User: What surface does this nanobody cover on its target, a bacterial YlxR domain-containing protein?

Target: MRIQEVVLIVKTKKVPQRSCVGCGLKTDKKSLVRIVKTPNGEIILDRTGKQPGRGVYICSKGECLTAAIKKKAIERALSCKISDDILVELNCAINDKNDQ

Starting nanobody: QLQLVESGGGLVQAGGSLRLSCTASGFTRIMGWFRQGPGKEREFVASIGRSSGRTYYADSVKGRFTISRDNAKNTLYLQMNSLKSEDTAVYYCAARKTLALGPPKEDSTYPYWGKGTRVTVSS

This is the structural model for those sequences.
């Protein structure tokens, strides 16, 4: 096998990138947490990355969620209303290993 | 379909205590207790978040009632102390599975409800 063919084979997969709605960092979507609005209008955490619907991505860092909350970025991106009371739940759920 | 089954209601003397339970058949995000007294509209009692454990209480029960949950058992609790005749009601367990729908005090934001358990506080 020639060196060019090996390089071509190794260079076969492109990992999609997304931006954090809190800080704007563009990175591998696998490094981010997805919040999705399903076709039925439900807002859920999508840990698989495979749930249908419009989604936003965020770093799991507390600073990024704080910034996104402050500017209402999730509500704006998903065209939804999230009560201030539920935002505390969201912060804890993002970092909860036992959450779905 | 998520199912909620309440238990623990009964007759109790004023000043007494009672503990309600509600078992959910699956995952819940926010759970709460509502109650409806004789001739009254249904009113908010308390709610608790799954991951945060953040609690909210109606002013009328604050300091007397304690809401808690056991996520491993999918069970919600309401410990009711210093009971008054005004606490006589059917108590309903309510739940939502999602992160969005509005304030936890609003009964219209809960799509899932139990059939209720009756609490009677005698003088």
């Amino acid at each position: 096998m020639r060196i060019q063919e090996v390089v071509l084979i190794v260079k076969t997969k492109k990992v999609p990138q997304r931006s954090c709605v809190g800080c704007g960092l563009k990175t591998d979507k696998k490094s981010l947490v997805r919040i999705v609005k399903t076709p039925n209008g439900e807002i859920i955490l999508d840990r698989t990355g495979k749930q249908p619907g419009r989604g936003v991505y965020i770093c799991s860092k507390g600073e990024c969620l704080t910034a996104a909350i402050k500017k209402k970025a999730i509500e704006r991106a998903l065209s939804c209303k999230i009560s201030d009371d539920i935002l505390v739940e969201l912060n804890c759920a993002i970092n909860d290993k036992n959450d779905q | 379909q998520l199912q909620l089954v309440e238990s623990g209601g009964g007759l109790v003397q004023a000043g007494g205590s009672l503990r309600l339970s509600c078992t959910a058949s699956g995952f819940t995000r926010i759970m709460g207790w509502f109650r409806q007294g004789p001739g009254k509209e249904r009113e908010f009692v308390a709610s608790i978040g799954r991951s945060s454990g953040r609690t909210y209480y109606a002013d009328s029960v604050k300091g007397r009632f304690t809401i808690s949950r056991d996520n491993a058992k999918n069970t919600l609790y309401l410990q009711m102390n210093s009971l008054k005749s005004e606490d006589t009601a059917v108590y309903y367990c309510a739940a939502r599975k999602t992160l969005a729908l509005g304030p936890p005090k609003e009964d219209s934001t809960y799509p899932y409800w139990g059939k209720g358990t009756r609490v009677t506080v005698s003088s």

Reply: It covers a helix bearing Asp85, Val88 and Glu89, the preceding loop, a strand around Ile43, and the acidic tail around Asp99. All structures and binding outcomes here are computed predictions, not measurements. Numbering is sequential along each chain, with no antibody scheme. Each mutant is compared with the parent sequence, meaning the best design so far.

User: What does changing binder Arg50 to Tyr do?

Reply: Predicted affinity falls sharply. The Arg50 backbone hydrogen-bonds to target Glu89, whereas the mutant has no reliable placement. A backbone contact alone doesn't explain why the side chain matters.

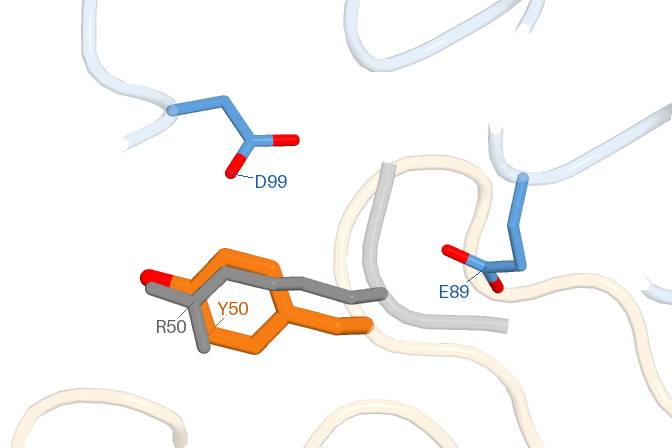
Arg50 to Tyr near target Glu89 and Asp99, with the old side chain gray, the new one orange and target residues blue. Each close-up shows one of several predicted models, with close polar atoms joined by dashes; the discussion ignores those that don't recur across predictions.

User: What about binder Arg54 to Ser with Pro103 to Asp?

Reply: The calculation strongly disfavors the pair. Arg54 rests against target Val88 and Pro103 grazes target Ser83, but the mutant's position is uncertain. Lost packing or a loosened loop could be responsible.

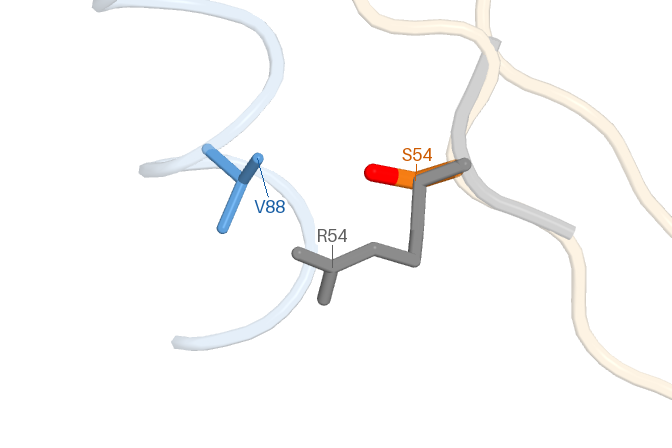
Arg54 to Ser near target Val88, with the mutant laid onto the parent's pose.

User: And binder Ser51 to Ala?

Reply: It is predicted to be harmless but brings no gain, so serine stays. Alanine loses the hydroxyl's hydrogen bonds to target Glu89 and Asp99. It keeps the backbone bond to Glu89 and the packing against target Cys92 and Ala93, which apparently suffice.

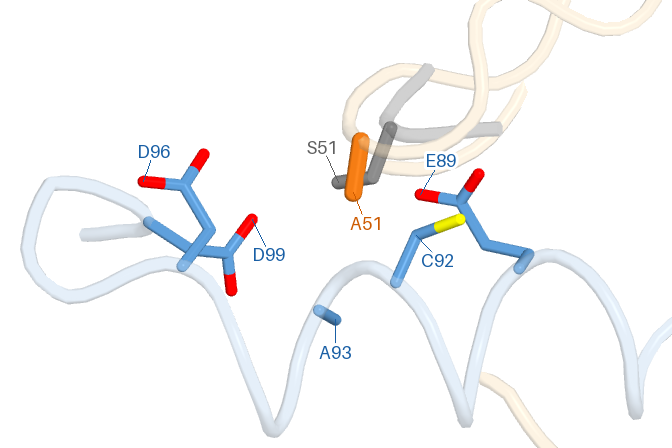
Ser51 to Ala near target Glu89, Cys92, Ala93 and Asp99.

User: How does binder Phe27 to Ser fare?

Reply: Predicted affinity falls. Phe27 only brushes target Asp99 and Gln100, yet the mutant cannot be placed with confidence. The ring may support the binder's own loop.

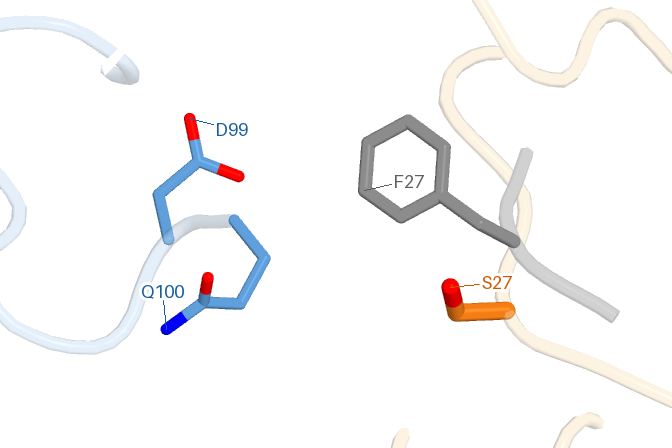
Phe27 to Ser beside target Asp99 and Gln100.

User: What if binder Arg29 to Tyr accompanies Arg50 to Lys?

Reply: That is predicted to be very harmful. Arg29 forms salt bridges with target Glu89 and Asp99, and the Arg50 backbone bonds to Glu89, while the mutant finds no dependable arrangement. Neutral tyrosine cannot form those bridges, though either substitution could contribute.

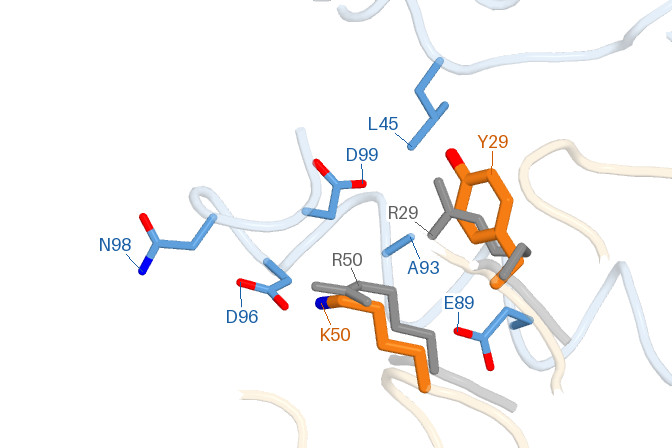
Arg29 to Tyr and Arg50 to Lys near target Leu45, Glu89 and Asp99.

User: And binder Arg50 to Lys with Ser51 to Asn?

Reply: Predicted affinity falls steeply. Both original residues offer backbone hydrogen bonds to target Glu89, and no clear binding geometry remains. Lysine keeps the charge, so shape may be the trouble at either position.

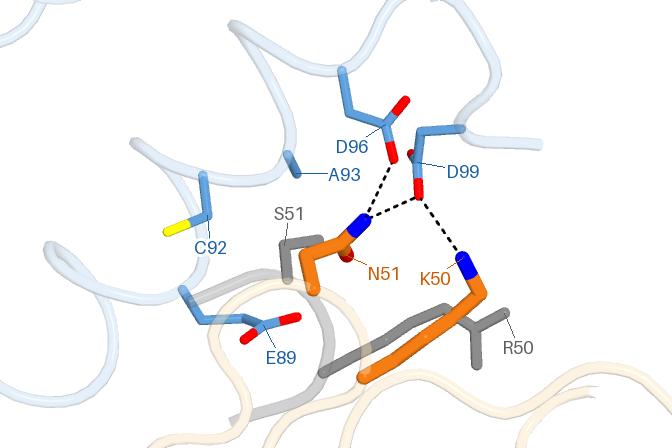
Arg50 to Lys and Ser51 to Asn near target Glu89, Cys92 and Ala93.

User: What happens with binder Gly49 to His?

Reply: It is heavily disfavored by the calculation. Gly49 lies just within reach of target Glu89, and histidine leaves the complex poorly defined. Its ring probably crowds this spot.

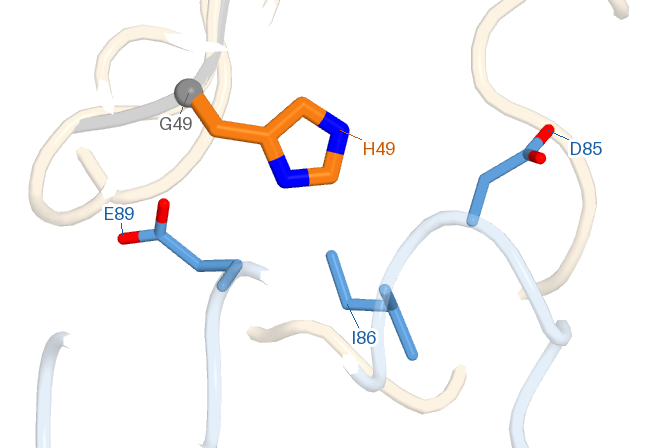
Gly49 to His, laid onto the parent's pose near target Asp85, Ile86 and Glu89.

User: How about binder Gly102 to Lys?

Reply: Predicted affinity rises, and this mutant becomes the parent sequence. Glycine's backbone bond to target Ser83 disappears, and lysine has no lasting target contact. However, binder Arg96 gains a salt bridge to target Glu42, while binder Thr98 hydrogen-bonds to that glutamate and meets target Ile44. Binder Leu99 and Ala100 give up some packing along the target strand. The benefit seems indirect, perhaps through a reshaped loop.

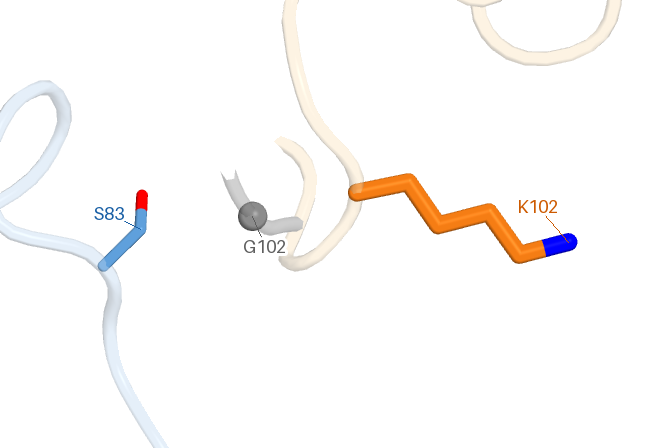
Gly102 to Lys beside target Ser83.

User: What does binder Arg29 to Gly do?

Reply: It is predicted to be severely harmful. Glycine removes the side chain that bridges target Glu89 and Asp99, and no trustworthy pose emerges. This acidic patch appears to need a long, positive partner.

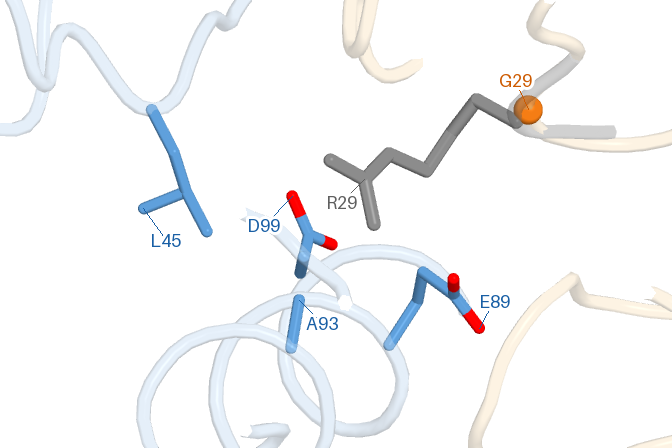
Arg29 to Gly, laid onto the parent's pose near target Glu89 and Asp99.

User: And binder Gly49 to Ala?

Reply: The calculation favors it, so it joins the parent sequence. Like glycine, alanine only skims target Glu89. Binder Phe27 gains packing against target Asp99, while Glu89 loses its bond from binder Arg50 and packing from binder Ser52. These contacts don't clearly explain the gain, but a methyl may steady a spot too tight for histidine.

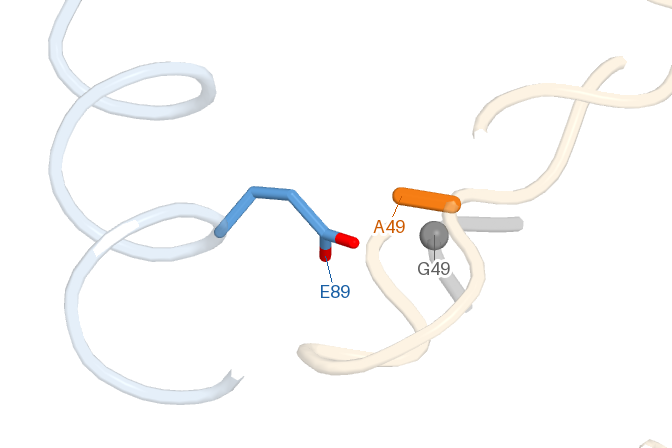
Gly49 to Ala beside target Glu89.

User: What about binder Arg54 to Ile with Thr109 to Asp?

Reply: Together they are predicted to be helpful, and both carry forward. In the parent sequence, Arg54 now lies against target Asp85; isoleucine covers both that residue and Val88, a suitable hydrophobic partner. Position 109 has no persistent target contact either way.

Binder Arg50 and Ser52 recover their lost Glu89 contacts, and binder Leu101 gains a backbone bond with target Ser83. Binder Ser51 loses a hydrogen bond, and binder Tyr56 and Leu101 shed some packing. Neither substitution can be credited alone.

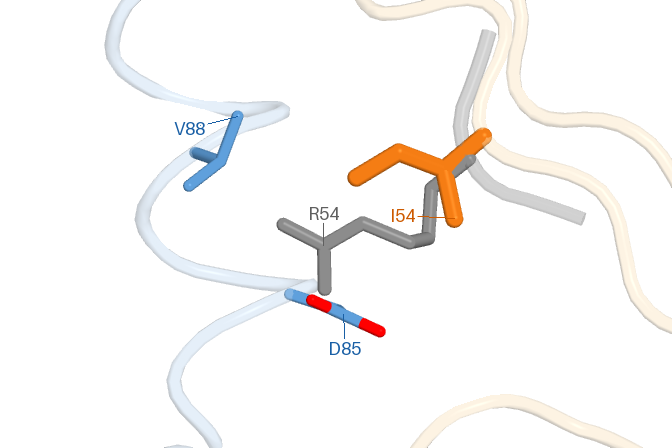
Arg54 to Ile beside target Asp85 and Val88.

User: How does binder Arg29 to Tyr fare by itself?

Reply: Predicted affinity falls. Tyrosine leans on target Ile44 and hydrogen-bonds to the backbone of target Leu45, but the salt bridges to Glu89 and Asp99 vanish. Binder Thr98 and Pro103 also lose some packing. The new contacts apparently cannot replace the charge pairing.

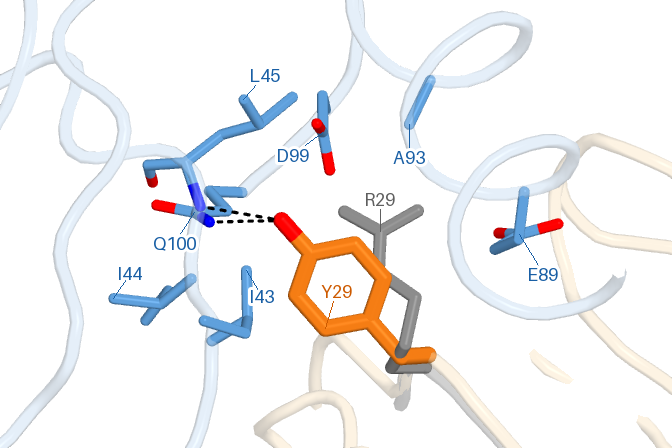
Arg29 to Tyr among target Ile44, Leu45, Glu89 and Asp99.

User: And binder Leu101 to Pro?

Reply: Predicted affinity holds about level, and leucine stays. Proline retains the packing against target Ile43 and the bond between backbones at target Ser83. It loses target Cys80 and another Ser83 bond, while binder Arg50 and Arg96 lose their links to target Glu89 and Glu42.

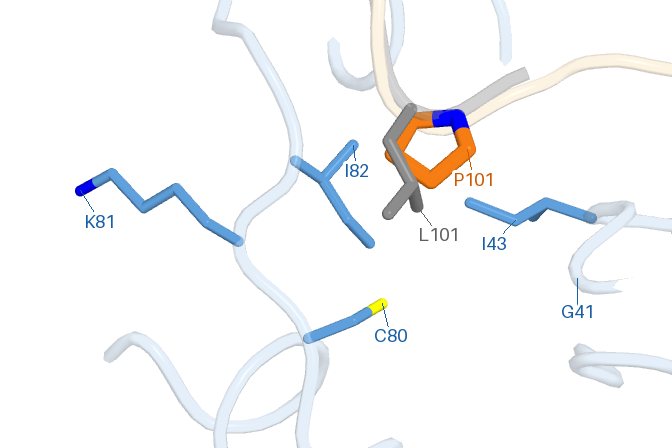
Leu101 to Pro near target Ile43 and Cys80.

User: What about binder Phe27 to Tyr with Tyr56 to His?

Reply: The calculation is essentially indifferent, leaving the parent sequence unchanged. Tyr27 keeps contact with target Gln100 and adds a hydrogen bond to target Asp99. His56 preserves the hydrogen bond to target Asp85 and adds packing there. Extra contacts need not bring a net gain.

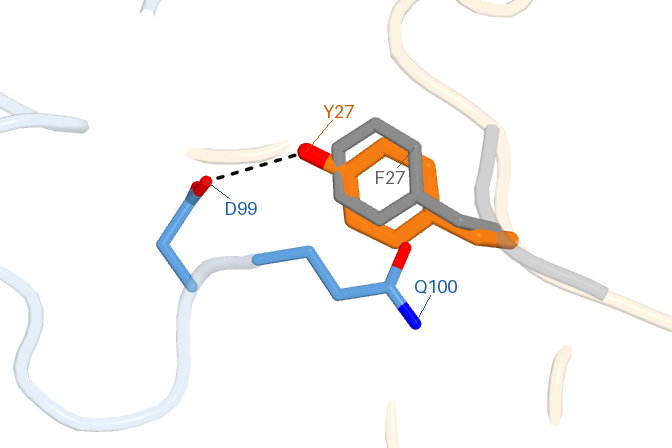
Phe27 to Tyr beside target Asp99 and Gln100.

User: What happens with binder Leu101 to Asn?

Reply: It is predicted to be very harmful. Leucine's contacts with target Ile43, Cys80 and Ser83 give way to a glancing touch on target Cys92, and binder Arg29 and Arg50 release target Glu89. Since proline is tolerated, this site probably needs a nonpolar side chain.

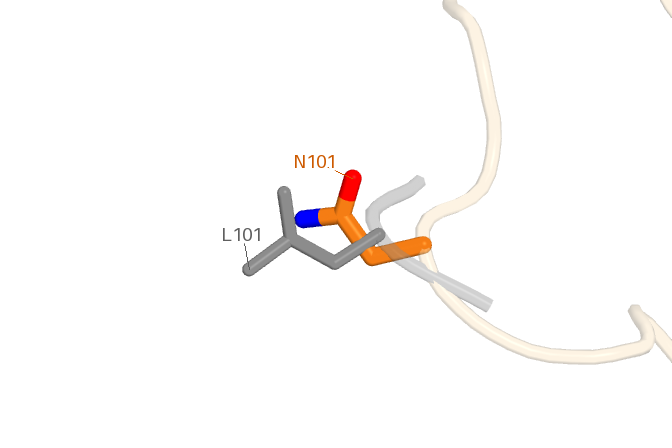
Leu101 to Asn, with the parent binder laid onto the mutant's pose.

User: And binder Thr98 to Lys?

Reply: This substitution is predicted to be harmless, without an advantage, so threonine remains. Lysine loses the hydrogen bond to target Glu42 but still lies against it and target Ile44, suggesting that packing is enough here.

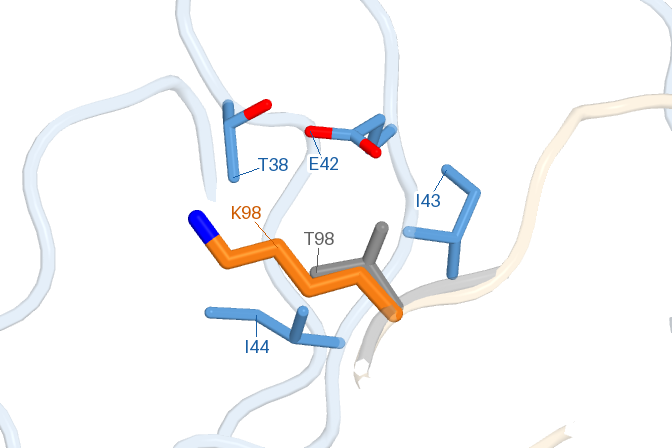
Thr98 to Lys near target Glu42 and Ile44.

User: Which design ranks best overall?

Reply: The nanobody combining Gly49 to Ala, Arg54 to Ile, Gly102 to Lys and Thr109 to Asp is strongly favored over the start by the calculation, and its interface is confidently modeled.

Its sequence: QLQLVESGGGLVQAGGSLRLSCTASGFTRIMGWFRQGPGKEREFVASIARSSGITYYADSVKGRFTISRDNAKNTLYLQMNSLKSEDTAVYYCAARKTLALKPPKEDSDYPYWGKGTRVTVSS

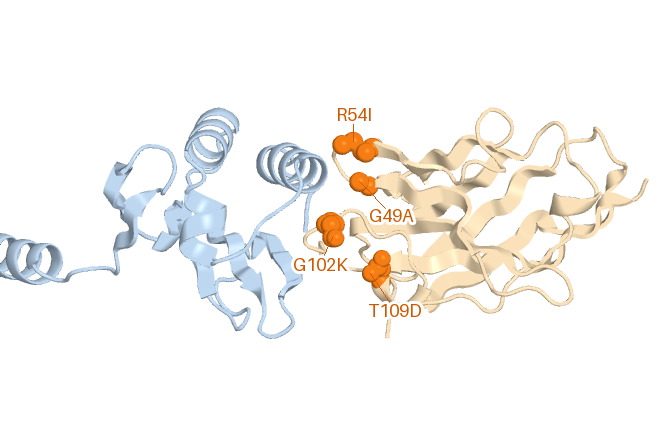
The final complex, with the target pale blue, the binder pale orange and side chains that differ from the start as orange spheres.

User: What does this target want from a binder?

Reply: The predictions favor surrounding target Glu89 with backbone hydrogen bonds from binder positions 50 to 52, plus binder Arg29, which also reaches target Asp99. Along the target strand, they favor binder Leu99 pairing with the backbone of Ile43, packing from position 98, and a nonpolar side chain at 101.

Elsewhere on the binder, they favor alanine at 49, arginine at 50, a small residue at 51, an aromatic ring at 27, lysine at 102, and Ile54 together with Asp109. They argue against removing the charge at 29, or placing a bulky histidine at 49, tyrosine at 50 or polar asparagine at 101.